The target is a transcriptional regulator from Demequina lutea, or possibly one domain of it.

Target sequence: MGILTVTHQARRADFTYLRDALGLTAGNLSQHLTVLEDAGLITVEKGYEGKRARTWVQLTRDGKQALRDEIATLKSLIGTIDGA

The site is mostly helical, with a few loop residues, and the binder is a nanobody (VHH).

Starting nanobody: EVQLVESGGGLVQPGGSLRLSCAASGVTSSIDVMGWFRQAPGKGREFVATHARFRSGSRTNYADSVKGRFTISRDNAGNSVYLQMNSLRAEDTAVYYCLFYDLSLFGSDDYSLYWGQGTQVTVSS

A model of the two together, with the target as the first chain:
Amino acid sequence: MGILTVTHQARRADFTYLRDALGLTAGNLSQHLTVLEDAGLITVEKGYEGKRARTWVQLTRDGKQALRDEIATLKSLIGTIDGA
Amino acid sequence: EVQLVESGGGLVQPGGSLRLSCAASGVTSSIDVMGWFRQAPGKGREFVATHARFRSGSRTNYADSVKGRFTISRDNAGNSVYLQMNSLRAEDTAVYYCLFYDLSLFGSDDYSLYWGQGTQVTVSS
Repeated sequence: MGILTVTHQARRADFTYLRDALGLTAGNLSQHLTVLEDAGLITVEKGYEGKRARTWVQLTRDGKQALRDEIATLKSLIGTIDGA
Repeated sequence: EVQLVESGGGLVQPGGSLRLSCAASGVTSSIDVMGWFRQAPGKGREFVATHARFRSGSRTNYADSVKGRFTISRDNAGNSVYLQMNSLRAEDTAVYYCLFYDLSLFGSDDYSLYWGQGTQVTVSS
């Protein structure tokens, strides 16, 4: 879920930013992005900044919904603790 | 930790069918992805199918090469995933790997892509 959270906060995050923010290796992050893209939760676009290749990540509608559903679960758990 | 056990692989003739199963244990999430990737000899791992479940519903995705022939499904508890493979072709020959991806925001410290050991599917006359 860290990938979805960081990408959402940035609206659009590049690969190097995600790798560094999450402390993942490039290979590990690449595996995560592949699964998330194939599940329809993110889009991955390859482009350039000048002549340097860059990989950009954004959440899809389903990716935003997955993040929202998990946030709702956390709020419910916190409410249960407060009620006790 | 999540553990995955695949079954259902085997040898089948072209045009035949197989059904793969993957049982996940140790699952504590209710928002996750399960699915299948495959790897043919001498090739990289290739996406086959995914089933993402959310609190508000689910979504399946398929590689173009298997659309209309393969169907992914999931049991009611969400801890087992199945791949029905119909109209099998020689190019479907590969080791099929189950995957589990935990989408929980504040679950364990584990990030949370898990792979099974794989099950061999061979399509040959």

Numbering is sequential along each chain, not by an antibody scheme. The site includes target residues Q31 to L41, D62 to L74 and the N-terminus. All structures and binding effects here are computed, and none is measured. Each mutant is made from, and compared with, the template: the best design so far. Swapped residues are always the binder's, and the partners they touch are the target's.

## Mutant 1

F54G, Y101D, L105S and F106R replace four bulky side chains. F54 rests on L41, D62 and A66, while Y101 hydrogen-bonds to H32 and touches V35 and L36. L105 meets M1 and E70, and F106 meets L74. Predicted binding is weaker. No reliable pose emerges, perhaps because so much nonpolar surface goes at once.

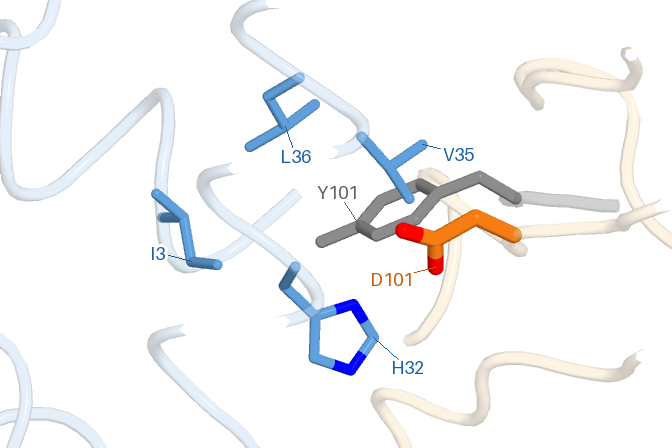
Y101D beside I3, H32, V35 and L36, with the old side chain gray, the new one orange and target residues blue. Each close-up shows one of several predicted models, with close polar atoms joined by dashes; some don't hold up in repeat predictions, and the text doesn't count them.

## Mutant 2

Y101A removes the ring that meets H32, and L105P alters a residue whose backbone hydrogen-bonds to E70. The mutant ranks worse, and its placement is uncertain. Either the lost ring or proline's restricted backbone could be responsible.

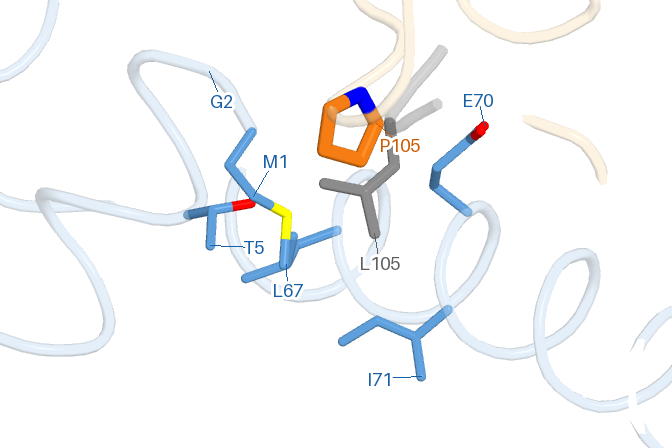
L105P with target M1, L67, E70 and I71.

## Mutant 3

I31V shortens a side chain lying against D69 and E70, and F106Y adds a hydroxyl to the ring on L74. Predicted affinity is about the same, so the template stays. V31 touches A66 and E70, Y106 only grazes E70, and binder D109 gains a hydrogen bond to the G2 backbone. Gains and losses may cancel.

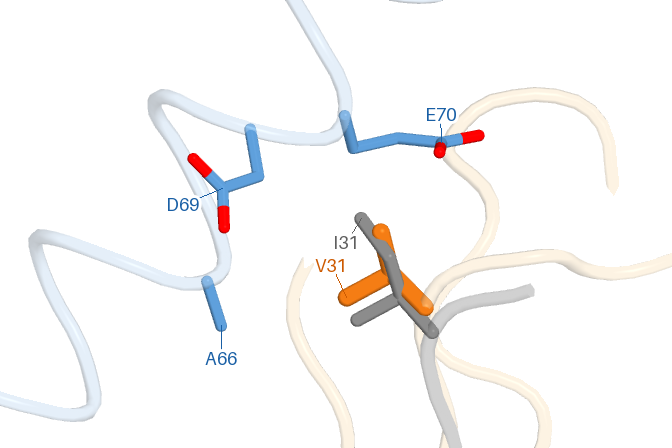
I31V with target A66, D69 and E70.

## Mutant 4

The swaps are R55L, Y101A, L105I and S112D. R55 hydrogen-bonds to D69 and T73, and Y101 to H32. L105 touches M1 and E70, and S112 brushes H32. Predicted affinity is lower, with no dependable pose to explain it. Y101A, shared with mutant 2, is one suspect.

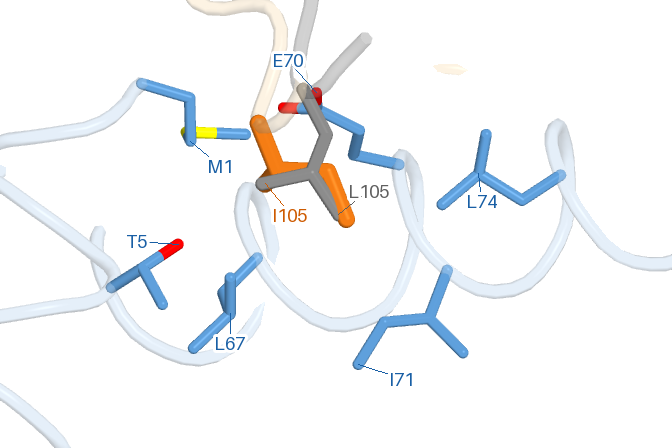
L105I among target M1, E70, I71 and L74.

## Mutant 5

V33I, F54G, L103P and F106Y span all three CDRs. V33 touches A39, F54 and L103 share L41, and F106 reaches L74. The combination is predicted to be harmful. Its contacts cannot be assigned, though glycine and proline could plausibly uncover L41 and reshape the loops.

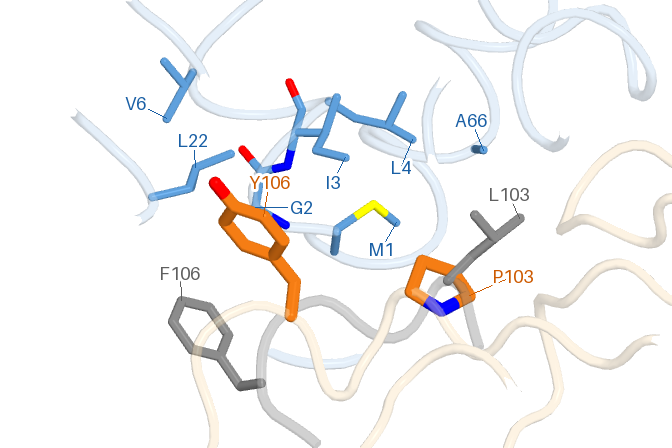
L103P and F106Y laid onto the template's pose, near target M1, I3, L4 and A66.

## Mutant 6

R55K keeps the positive charge beside D69 and T73, while S104P replaces a serine that skims M1 and E70. The modelled interface deteriorates, leaving no trustworthy pose. Lysine may not reproduce arginine's hydrogen bonds, or proline may distort CDR3.

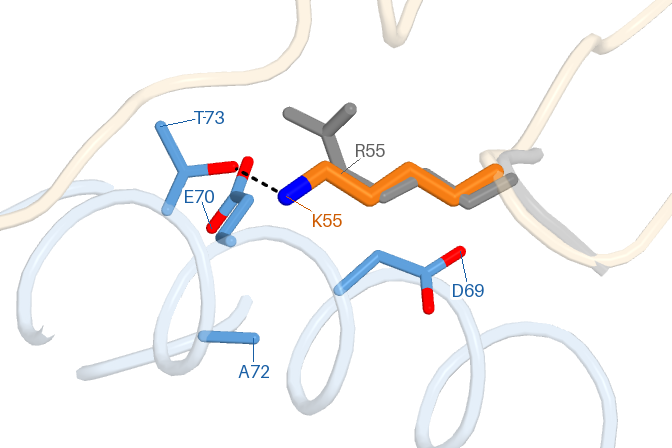
R55K with target D69, E70, A72 and T73.

## Mutant 7

I31M changes the side chain against D69 and E70, and Y101H the ring against H32, V35 and L36. This pair ranks worse and cannot be placed reliably. Histidine may be too small and polar for that patch, though methionine could also contribute.

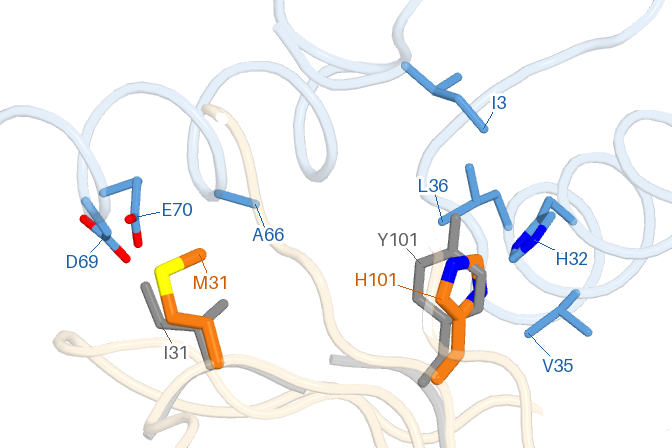
Y101H and I31M with target H32, V35, L36, D69 and E70.

## Mutant 8

V33T puts a hydroxyl where valine touches A39, and Y101L removes the one bonded to H32, along with its ring. Binding is predicted to weaken. The geometry is unresolved, but both swaps may mismatch the local polarity.

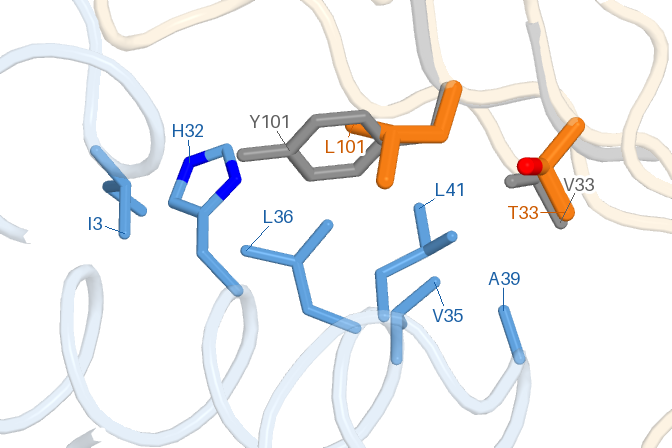
Y101L and V33T with target H32, V35, L36, A39 and L41.

## Mutant 9

S56R, R59H, Y111L and S112Q come together. S56 has a backbone hydrogen bond to D69, R59 forms a salt bridge with D62, and Y111 and S112 lightly touch H32. Predicted affinity drops. No clear pose results, but mostly neutral histidine would probably give up the salt bridge.

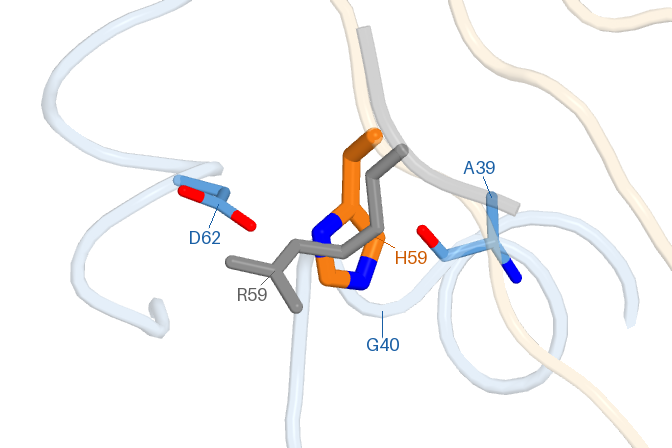
R59H with target A39, G40 and D62.

## Mutant 10

R55L replaces the arginine bonded to D69 and T73, and F106D the ring on L74. The mutant ranks far better and becomes the template.

D106 lies against G2, I3 and L4 and hydrogen-bonds to the I3 and L4 backbone, despite the like charge of E70 nearby. Exposed NH groups at the start of a helix suit a carboxylate, which may explain the gain, although neither swap is tested alone. L55 keeps packing and a backbone bond with D69, and binder D109 gains a bond to N28. The backbone bonds from binder S56 to D69 and binder L105 to E70 are lost.

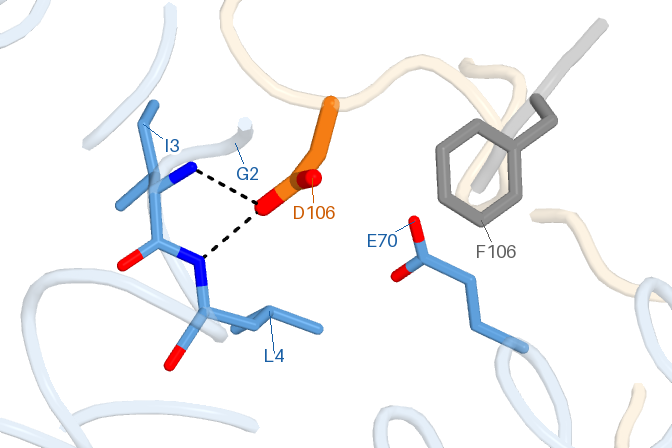
F106D with target G2, I3, L4 and E70, the old binder laid onto the new pose.

## Mutant 11

L103Y enlarges the residue on L41, and G107L adds a side chain where glycine skims I3, L24 and H32. Predicted binding is far weaker. Without a credible pose, crowding is only a plausible explanation.

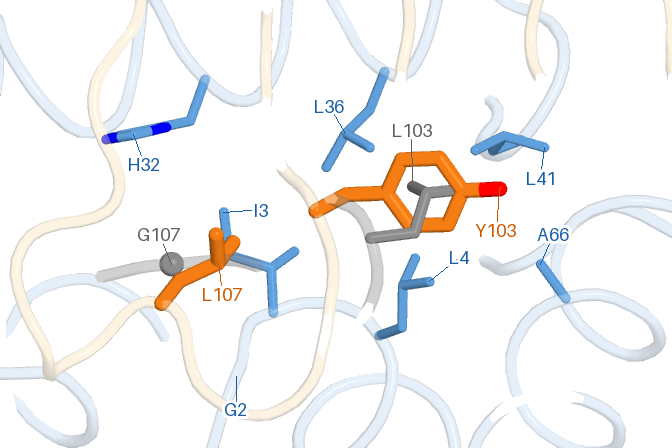
L103Y and G107L with target I3, H32, L36, L41 and A66.

## Mutant 12

Y101L takes the ring away from H32, V35 and L36, while L113Y adds one where leucine touches Q31 and V35. The modelled interface deteriorates sharply, and the binder's position becomes uncertain. The added tyrosine apparently cannot substitute for the lost one, and may itself fit poorly.

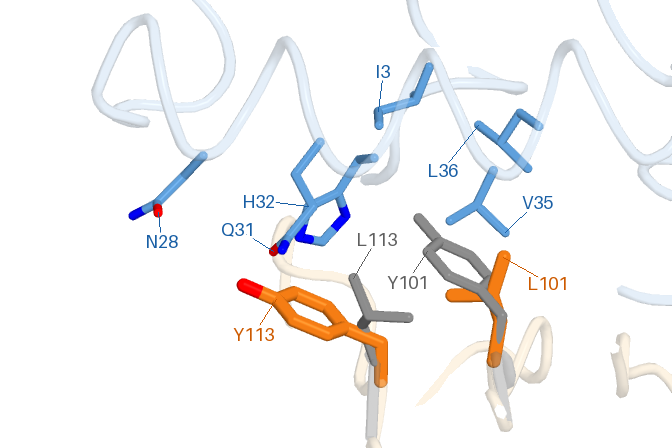
Y101L and L113Y laid onto the template's pose, near target Q31, H32, V35 and L36.

## Mutant 13

A52V enlarges a residue just within reach of A39, and D106S replaces the aspartate bonded to I3 and L4. Predicted affinity is higher, and both swaps enter the template.

V52 now rests on A39, and S106 makes a backbone-to-backbone hydrogen bond with I3. Binder F54 trades L41 for Q65, and binder F37 gains contact with D38. Fuller packing at A39, relief of repulsion from E70, or both could account for the gain.

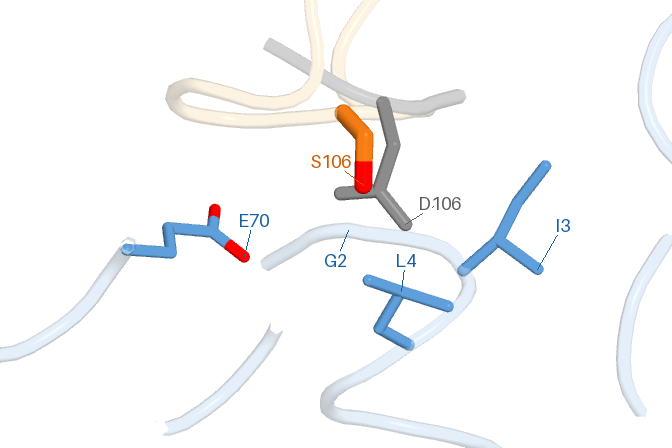
D106S with target G2, I3, L4 and E70.

## Mutant 14

I31G removes the side chain on D69 and E70, and Y101L replaces the tyrosine bonded to H32. The result ranks worse. G31 makes a backbone hydrogen bond to E70, while L101 touches M1, V35 and L36 but leaves H32. Binder S106 also loses its bond with I3. Nonpolar contact alone seems insufficient at position 101.

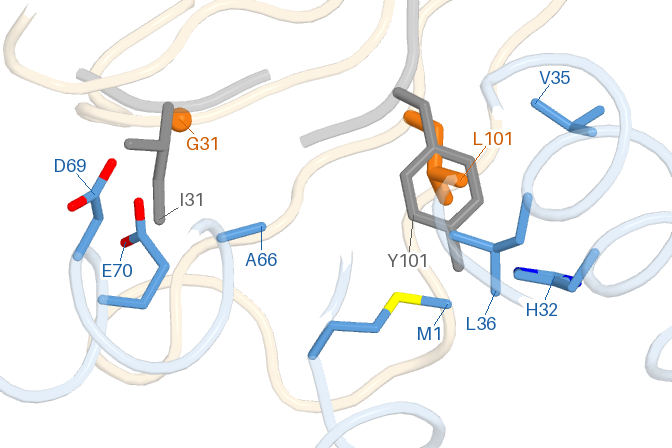
Y101L and I31G with target M1, H32, V35, L36, D69 and E70.

## Mutant 15

The swaps are I31G, V33F, S106Y and D109N. I31 touches D69 and E70, V33 touches A39, S106 bonds to the I3 backbone, and D109 grazes L24 and H32. Predicted binding is stronger, making this the template.

F33 spreads across V35, L36, A39 and L41, a nonpolar patch that probably suits a broad ring. N109 touches L24 and hydrogen-bonds to the G2 backbone and, through its own backbone, to H32. The G31 backbone and binder S30 both bond to E70, while Y106 has no persistent partner. No swap is isolated, but the presence of I31G here points toward Y101L as the liability in mutant 14.

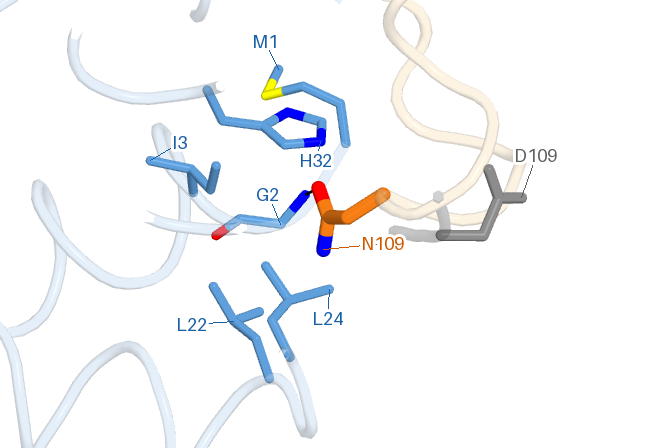
D109N with target G2, I3, L24 and H32.

## Mutant 16

F33N replaces the ring over V35, L36, A39 and L41, and R59N the arginine paired with D62. Together they are predicted to be very harmful. No convincing pose remains, probably because small, neutral amides supply neither the nonpolar cover nor the charge.

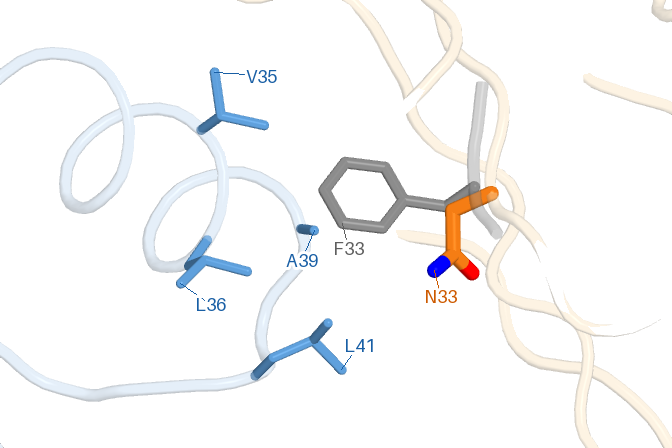
F33N with target V35, L36, A39 and L41.

## Mutant 17

D102L, Y106L, D110M and S112E alter lightly engaged CDR3 positions. D102 brushes M1, D110 brushes L24 and N28, S112 brushes H32, and Y106 has no lasting contact. Predicted affinity is far lower, so the template stays.

L106 reaches L74 and M110 reaches M1, while L102 finds no stable partner and E112 still only skims H32. Binder S30 loses its bond to E70, and binder L103 leaves L41. These contacts do not readily explain so large a drop. The aspartates may help shape the loop.

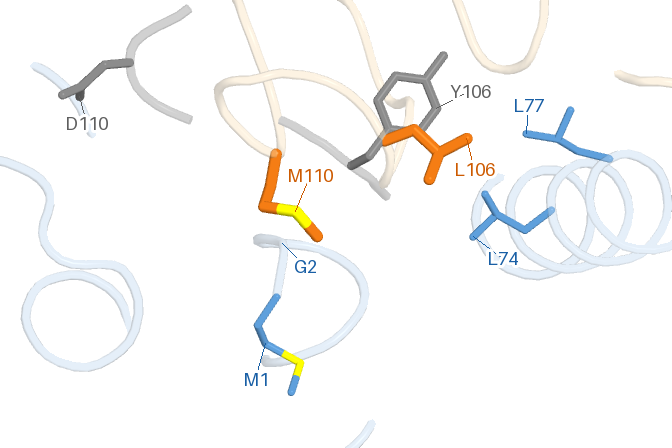
D110M and Y106L with target M1, G2, L74 and L77, the old binder laid onto the new pose.

## The final design

Mutant 15 is the best overall, ranking far better than the start with a confidently predicted interface. It carries I31G, V33F, A52V, R55L, F106Y and D109N.

Final nanobody: EVQLVESGGGLVQPGGSLRLSCAASGVTSSGDFMGWFRQAPGKGREFVATHVRFLSGSRTNYADSVKGRFTISRDNAGNSVYLQMNSLRAEDTAVYYCLFYDLSLYGSNDYSLYWGQGTQVTVSS

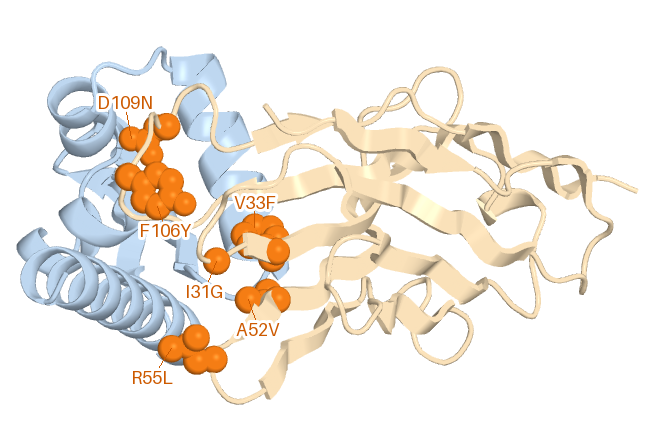
The whole final complex, target pale blue and binder pale orange, with side chains that differ from the start as orange spheres.

## What this target wants

The predictions favor nonpolar cover over target V35, L36, A39 and L41, supplied by an aromatic ring at binder position 33 and by binder F37, L99, L103, L113 and W115. They also favor tyrosine at 101, which combines packing with a hydrogen bond to H32. Every mutant replacing it ranks worse, though swaps always come in groups, so each single-position preference is an inference.

Along the target helix from D62 to L74, the favored binder offers a positive R59 to D62, hydrophobic side chains at 54, 55 and 105, and hydrogen bonds to E70 from S30 and the G31 backbone. At the target's N-terminus, binder S104 and N109 bond to exposed backbone. Position 106 accepts varied chemistry, with aspartate, serine and tyrosine each appearing in an improved template.

The predictions disfavor combinations that put proline at binder positions 103 to 105, add bulk at 103 and 107, make 33 polar, strip the ring from 54, remove the charge at 59, or turn the aspartates at 102 and 110 hydrophobic.